The binder covers a surface formed by two helices, neighbouring strands and the N-terminal tail of a type II toxin-antitoxin system RelE/ParE family toxin from Cyclobacteriaceae. The binder is an antibody Fv.

Target sequence: MGKPEIIWDVKARNSLKKQIDHIKKDSLQAAEKIRDDIFDILDDLPANPLKFPSDKFKTDNDGNSRAFEKHGLRIAYLVSESYIKILRVRHVKQEPQQY

Starting design: VH: QVQLVQSGAEVKKPGASVKVSCKASGYTSKLRNISWVRQAPGQGLEWMGVIYKSGSTEYAQKLQGRVTMTTDTSTSTAYMELRSLRSDDTAVYYCARRLVGGLDVWGQGTTVTVSS VL: DIQMTQSPSSLSASVGDRVTITCRASEDIYFSLSWYQQKPGKAPKLLIYADDILQTGVPSRFSGSGSGTDFTLTISSLQPEDFATYYCQQLLKYWTFGQGTKLEIK

H: and L: mark heavy- and light-chain residues, numbered sequentially along each chain; unprefixed residues belong to the target. Every structure here, and every verdict on whether binding rises, falls or holds, comes from computation rather than measurement. Each candidate is made from, and compared with, the best design so far, called the template.

H:Arg32 and H:Lys53 form salt bridges with Asp40 and Asp44, L:Tyr49 grazes Arg35, and L:Leu92 rests against Glu5. Is H:Arg32His + H:Lys53Ser + L:Tyr49Gln + L:Leu92Thr worth pursuing for binding? No, it is predicted to bind far worse. The complex cannot be modelled reliably. Removing positive charges from an acidic surface may contribute, but no substitution can be singled out.

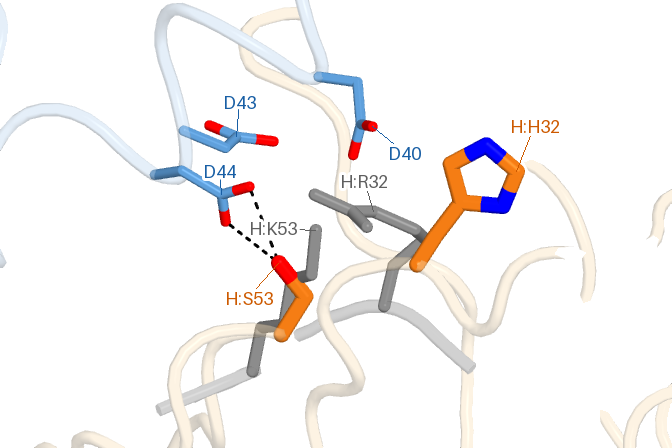
H:Arg32His and H:Lys53Ser beside Asp40, Asp43 and Asp44, with old side chains gray, new ones orange and target residues blue. Throughout, dashed lines are the polar contacts of just the one model drawn; some don't hold up in repeat predictions, and the text doesn't count them.

L:Leu91, in CDR-L3, has no lasting contact with the target. Is L:Leu91Ser bad news for binding? Yes, the prediction is worse. No dependable binding geometry emerges, and the contacts do not explain why.

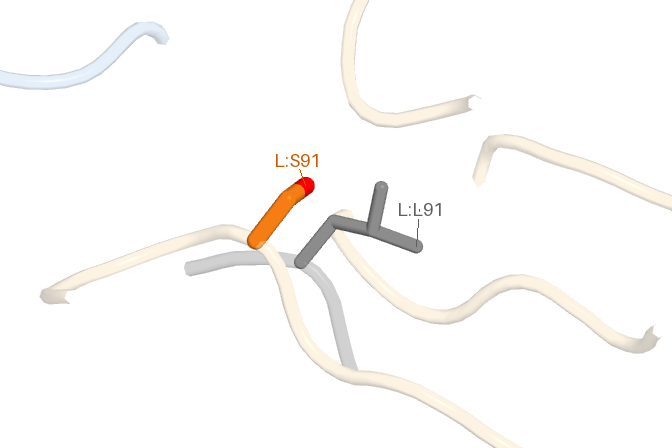
L:Leu91Ser, with no target residue close enough to draw.

L:Tyr49, a framework residue, only brushes Arg35. How does L:Tyr49Leu affect the favourability of binding? In the model it drops sharply. The binder's placement becomes uncertain, suggesting that tyrosine's ring or hydroxyl matters more than its light contact implies.

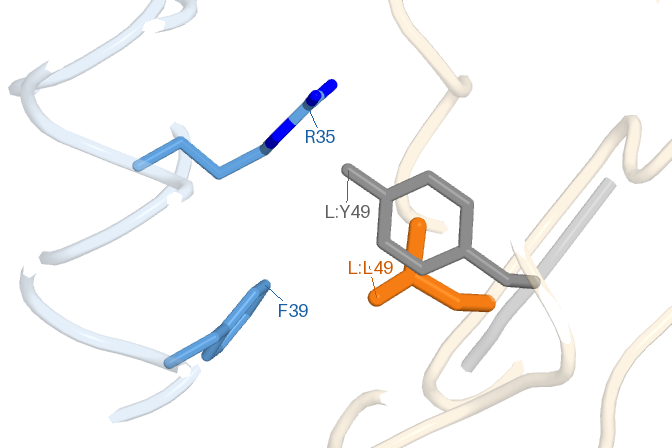
L:Tyr49Leu near Arg35 and Phe39.

H:Asn33, in CDR-H1, sits just within reach of Asp43. Does H:Asn33Tyr push affinity up or down? Far down, by prediction. There is no trustworthy structure to inspect, but a large ring may not fit here.

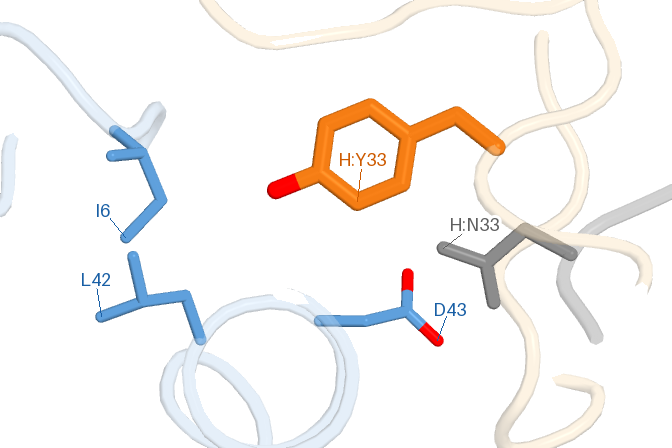
H:Asn33Tyr near Ile6, Leu42 and Asp43.

H:Arg32 pairs with Asp40, H:Leu99 lies against Asp36 and Asp40, H:Gly101 skims Phe39, and L:Tyr30 leans on Ile7. Is H:Arg32Tyr + H:Leu99Ile + H:Gly101Ala + L:Tyr30Arg stronger or weaker than the template? Weaker, as computed. The binding mode is unresolved, and the cause could lie with any of these substitutions.

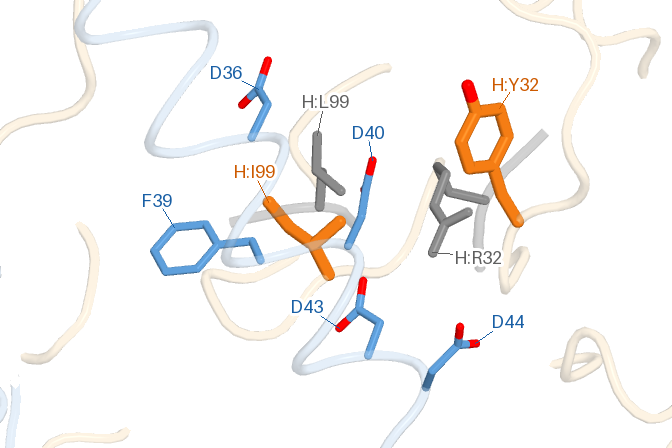
H:Leu99Ile and H:Arg32Tyr beside Asp36, Phe39, Asp40, Asp43 and Asp44.

H:Asn33 still makes its faint contact with Asp43. Is H:Asn33Asp worth pursuing? No, predicted binding is much worse. The model finds no convincing arrangement. Aspartate is about the size of asparagine, so repulsion from Asp43 is a plausible cause.

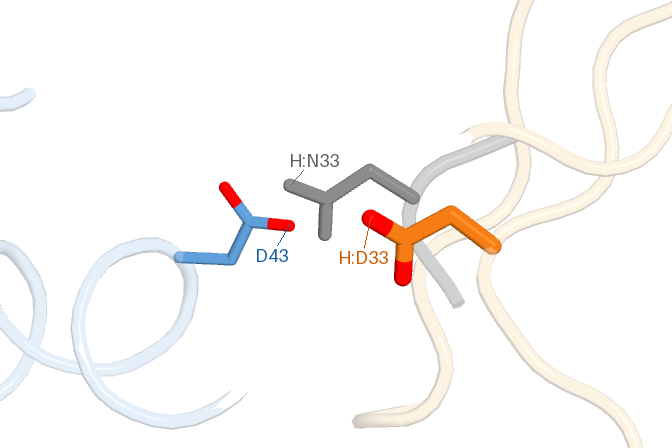
H:Asn33Asp next to Asp43.

H:Leu99, in CDR-H3, presses against Asp36 and Asp40. Is H:Leu99Arg bad news for binding? No, it is good news in the prediction, and this candidate becomes the template. The arginine forms salt bridges with Asp40 and Asp43, hydrogen-bonds to the Asp36 backbone and lies along Phe39. Meanwhile H:Arg98 switches from Asp43 to Glu5, and H:Val100 leaves Arg35 for Ile6 and Leu42. The gain probably comes from giving clustered carboxylates a positive partner in place of a hydrocarbon.

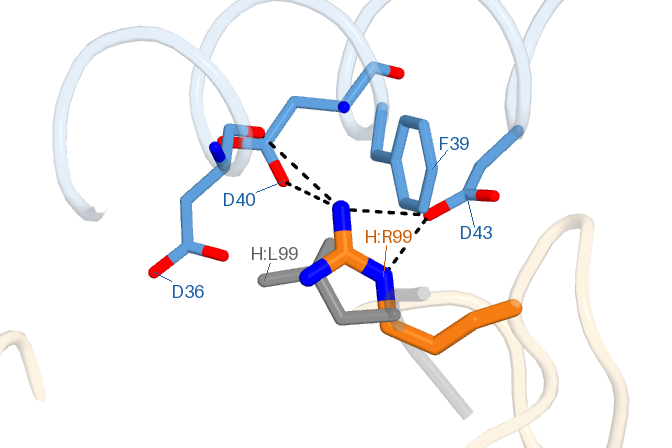
H:Leu99Arg among Asp36, Phe39, Asp40 and Asp43.

L:Tyr30, in CDR-L1, rests on Ile7. How does L:Tyr30His affect the favourability of binding? It is essentially unaffected in the calculation, so the template stays. Histidine keeps the Ile7 contact, suggesting that either ring serves.

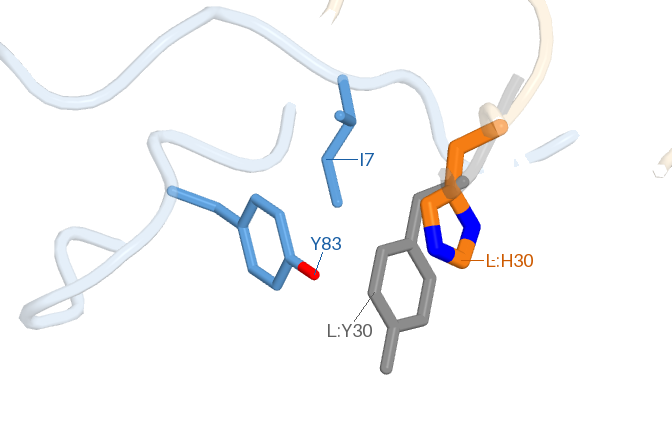
L:Tyr30His near Ile7 and Tyr83.

H:Glu58, in CDR-H2, lies close to the like-charged Glu5. Does H:Glu58Tyr push affinity up or down? Down, the model says. The tyrosine removes that charge pairing and settles against Gly2 and Lys3, so the contacts leave the loss unexplained.

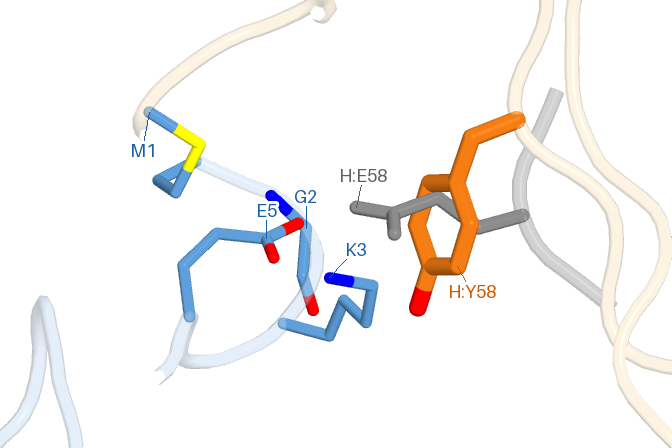
H:Glu58Tyr beside Met1, Gly2, Lys3 and Glu5.

H:Ser54, in the same loop, grazes Ala47. Is H:Ser54Asp stronger or weaker than the template? It is predicted to be stronger, and is carried forward. The aspartate forms a salt bridge with Lys3, which also gains a hydrogen bond from H:Ser56, while L:Leu92 reaches Tyr83. An acid likely suits this spot because it faces a lysine on the tail.

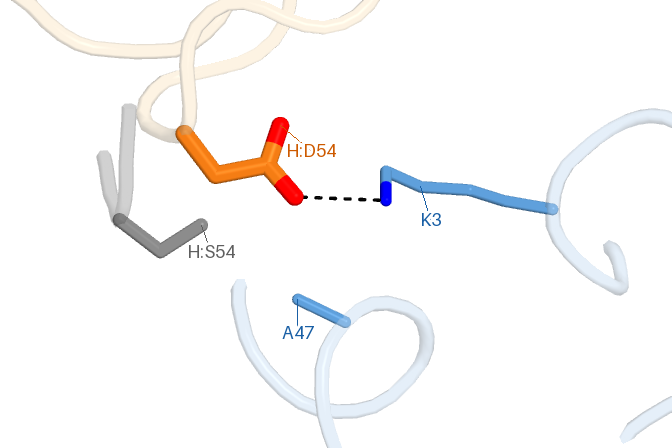
H:Ser54Asp with Lys3 and Ala47.

L:Lys93, in CDR-L3, has no steady partner on the target. Is L:Lys93Gly worth pursuing? Not for binding, which is computed to be about the same, so it is set aside. Glycine only brushes Glu5, and the lysine apparently contributes little.

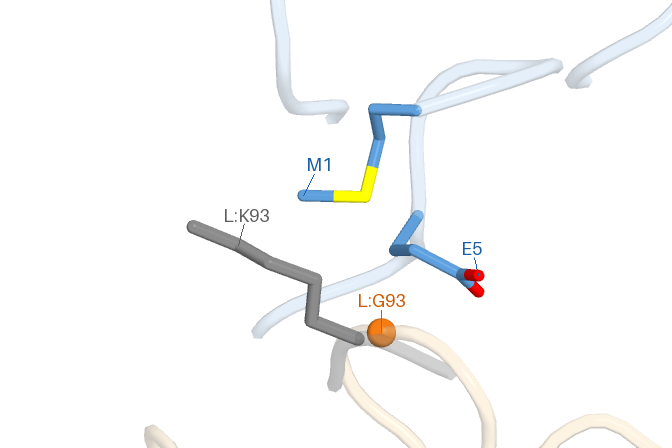
L:Lys93Gly near Met1 and Glu5.

L:Ser32, in CDR-L1, makes marginal contact with Ile6. Is L:Ser32Asn bad news for binding? The prediction is neither good nor bad, and the template stands. Asparagine hydrogen-bonds to the Ile6 backbone, but that bond may merely repay the cost of displacing water.

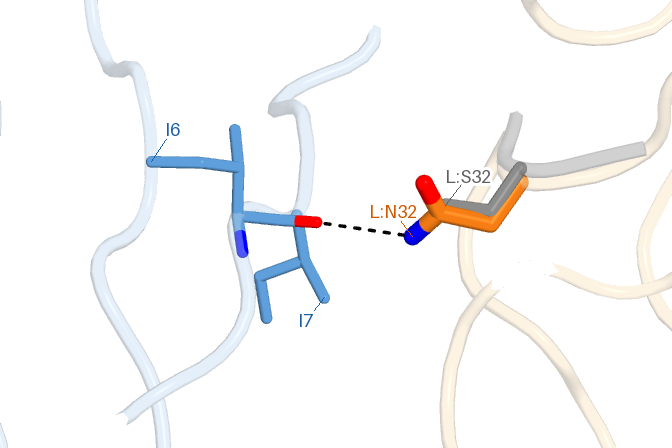
L:Ser32Asn beside Ile6 and Ile7.

H:Ser56 hydrogen-bonds to Lys3, H:Arg99 pairs with Asp40 and Asp43, H:Val100 contacts Ile6, Phe39 and Asp43, and L:Thr56 touches Glu32 and bonds to Arg35. How does H:Ser56Asp + H:Arg99Thr + H:Val100Leu + L:Thr56His affect the favourability of binding? It falls steeply in the model. H:Asp56 gains a salt bridge to Lys3 and H:Leu100 reaches Leu42, but H:Thr99 scarcely meets Asp43 and L:His56 lacks the Arg35 bond. H:Arg98 also abandons Glu5 for Asp43. Losing H:Arg99 is the leading suspect, given its earlier benefit, though it is not isolated here.

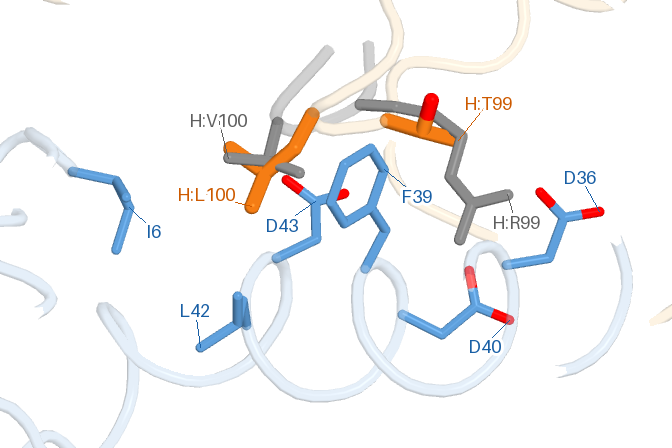
H:Val100Leu and H:Arg99Thr near Ile6, Phe39, Asp40, Leu42 and Asp43.

H:Lys53 pairs with Asp44, L:Ile53 rests on Lys17, and L:Ser32 and L:Leu91 graze Ile6 and Glu5 respectively. Does H:Lys53Arg + L:Ser32Asn + L:Ile53Phe + L:Leu91Ser push affinity up or down? Up, by prediction, giving a new template. H:Arg53 keeps the salt bridge, L:Asn32 bonds to the Ile6 backbone, and L:Ser91 remains marginal. L:Phe53 spans both helices, touching Arg13, Leu16, Lys17, Arg35 and Phe39. The long stems of arginine and lysine can cradle a ring, so this may drive the gain, although credit belongs to the group. L:Leu91Ser, unfavourable alone earlier, is tolerated in this setting.

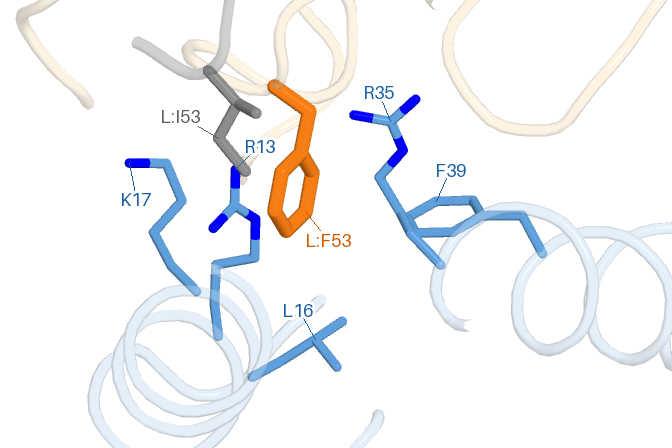
L:Ile53Phe among Arg13, Leu16, Lys17, Arg35 and Phe39.

L:Tyr49 now hydrogen-bonds to Arg35 and lies against it and Phe39, while the L:Leu54 backbone also bonds to Arg35. H:Asn33 skims Asp43, and L:Leu92 skims Glu5 and Ile7. Is H:Asn33Asp + L:Tyr49Phe + L:Leu54Phe + L:Leu92Tyr stronger or weaker than the template? Weaker, as modelled. L:Phe54 keeps the backbone bond and L:Tyr92 leans on Ile7, but L:Phe49 loses its hydrogen bond and H:Asp33 has no stable contact. The missing hydroxyl and the added acid, already unfavourable alone, are both plausible causes.

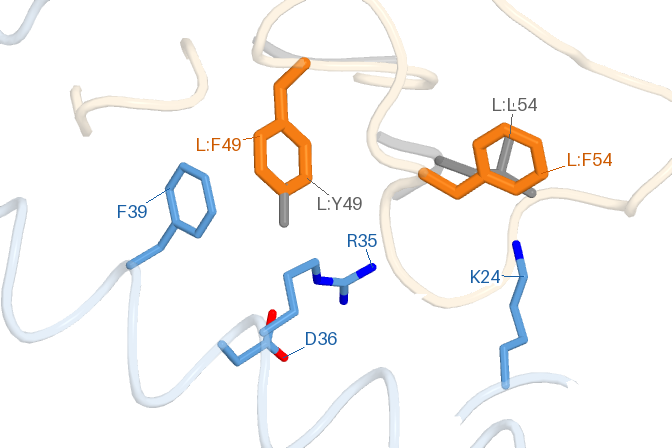
L:Tyr49Phe and L:Leu54Phe near Lys24, Arg35, Asp36 and Phe39.

H:Arg32 now pairs with Asp43, and H:Glu58 touches Gly2 and the Lys3 backbone while staying near Glu5. H:Gly101 and L:Lys93 lack steady contacts. Is H:Arg32Tyr + H:Glu58Tyr + H:Gly101Ile + L:Lys93Gly worth pursuing? Yes, it is predicted to bind better and becomes the template. H:Ile101 meets Phe39, H:Tyr58 covers Met1 and Gly2, and H:Tyr52 bonds to the Lys3 backbone as H:Ser56 lets go of that residue. H:Tyr32 and L:Gly93 make little or no contact. Added nonpolar contact may outweigh the lost salt bridge, but H:Glu58Tyr was unfavourable alone, so context apparently matters and individual shares are unknown.

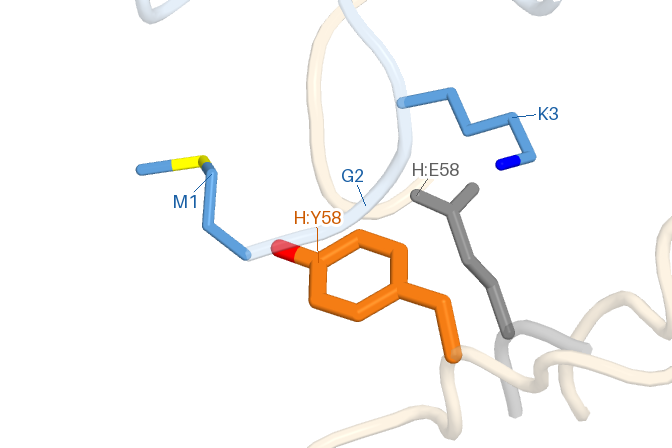
H:Glu58Tyr beside Met1, Gly2 and Lys3.

H:Arg99 pairs with Asp40 and Asp43, H:Ile101 touches Phe39, L:Asp52 pairs with Arg13, and L:Phe53 nestles between the helices. Is H:Arg99Tyr + H:Ile101Trp + L:Asp52Gln + L:Phe53Asp bad news for binding? Yes, very bad news in the prediction, and the template is retained. No reliable complex emerges. Removing salt-bridging charges and putting a carboxylate near Leu16, Ile20 and Phe39 probably both hurt, though the effects cannot be separated.

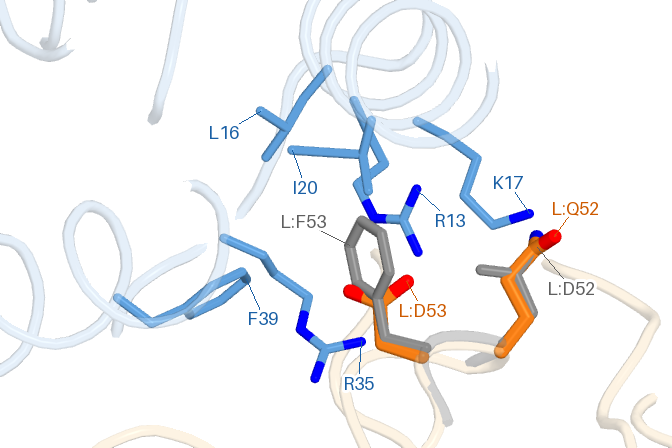
L:Phe53Asp and L:Asp52Gln, laid onto the earlier design's pose, near Arg13, Leu16, Lys17, Ile20, Arg35 and Phe39.

The best design overall carries H:Arg32Tyr + H:Lys53Arg + H:Ser54Asp + H:Glu58Tyr + H:Leu99Arg + H:Gly101Ile + L:Ser32Asn + L:Ile53Phe + L:Leu91Ser + L:Lys93Gly. It is predicted to bind far better than the starting design, with a confidently modelled interface.

Final design: VH: QVQLVQSGAEVKKPGASVKVSCKASGYTSKLYNISWVRQAPGQGLEWMGVIYRDGSTYYAQKLQGRVTMTTDTSTSTAYMELRSLRSDDTAVYYCARRRVIGLDVWGQGTTVTVSS VL: DIQMTQSPSSLSASVGDRVTITCRASEDIYFNLSWYQQKPGKAPKLLIYADDFLQTGVPSRFSGSGSGTDFTLTISSLQPEDFATYYCQQSLGYWTFGQGTKLEIK

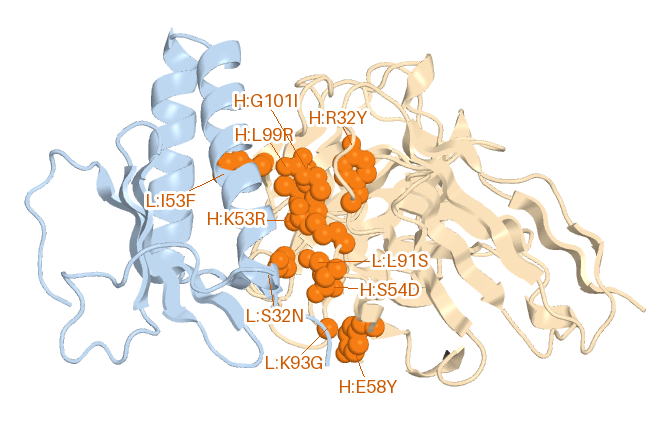
The final complex, with the target pale blue, the binder pale orange and side chains that differ from the start as orange spheres.

The predictions favor matching charge patch by patch. The clearest evidence supports arginine at H:99, facing Asp40 and Asp43, and aspartate at H:54, facing Lys3. The best model also pairs H:Arg53 with Asp44, H:Arg98 with Glu5 and L:Asp52 with Arg13.

Among these charges, the predictions favor nonpolar cover around Phe39: an aromatic ring at L:53 between the helices, and aliphatic side chains at H:100 and H:101, though this evidence comes from combined substitutions. Tyrosine at L:49 supplies both a ring and a hydrogen bond to Arg35, and L:Phe31 covers Trp8, Val10 and Arg13. L:30 accepts tyrosine or histidine, and L:93 lysine or glycine.

The predictions argue against tyrosine or aspartate in place of H:Asn33, against replacing L:Tyr49, and against combinations that remove H:Arg99. A new contact alone does not ensure a predicted gain, and a substitution that fares poorly by itself can still belong to a better combination.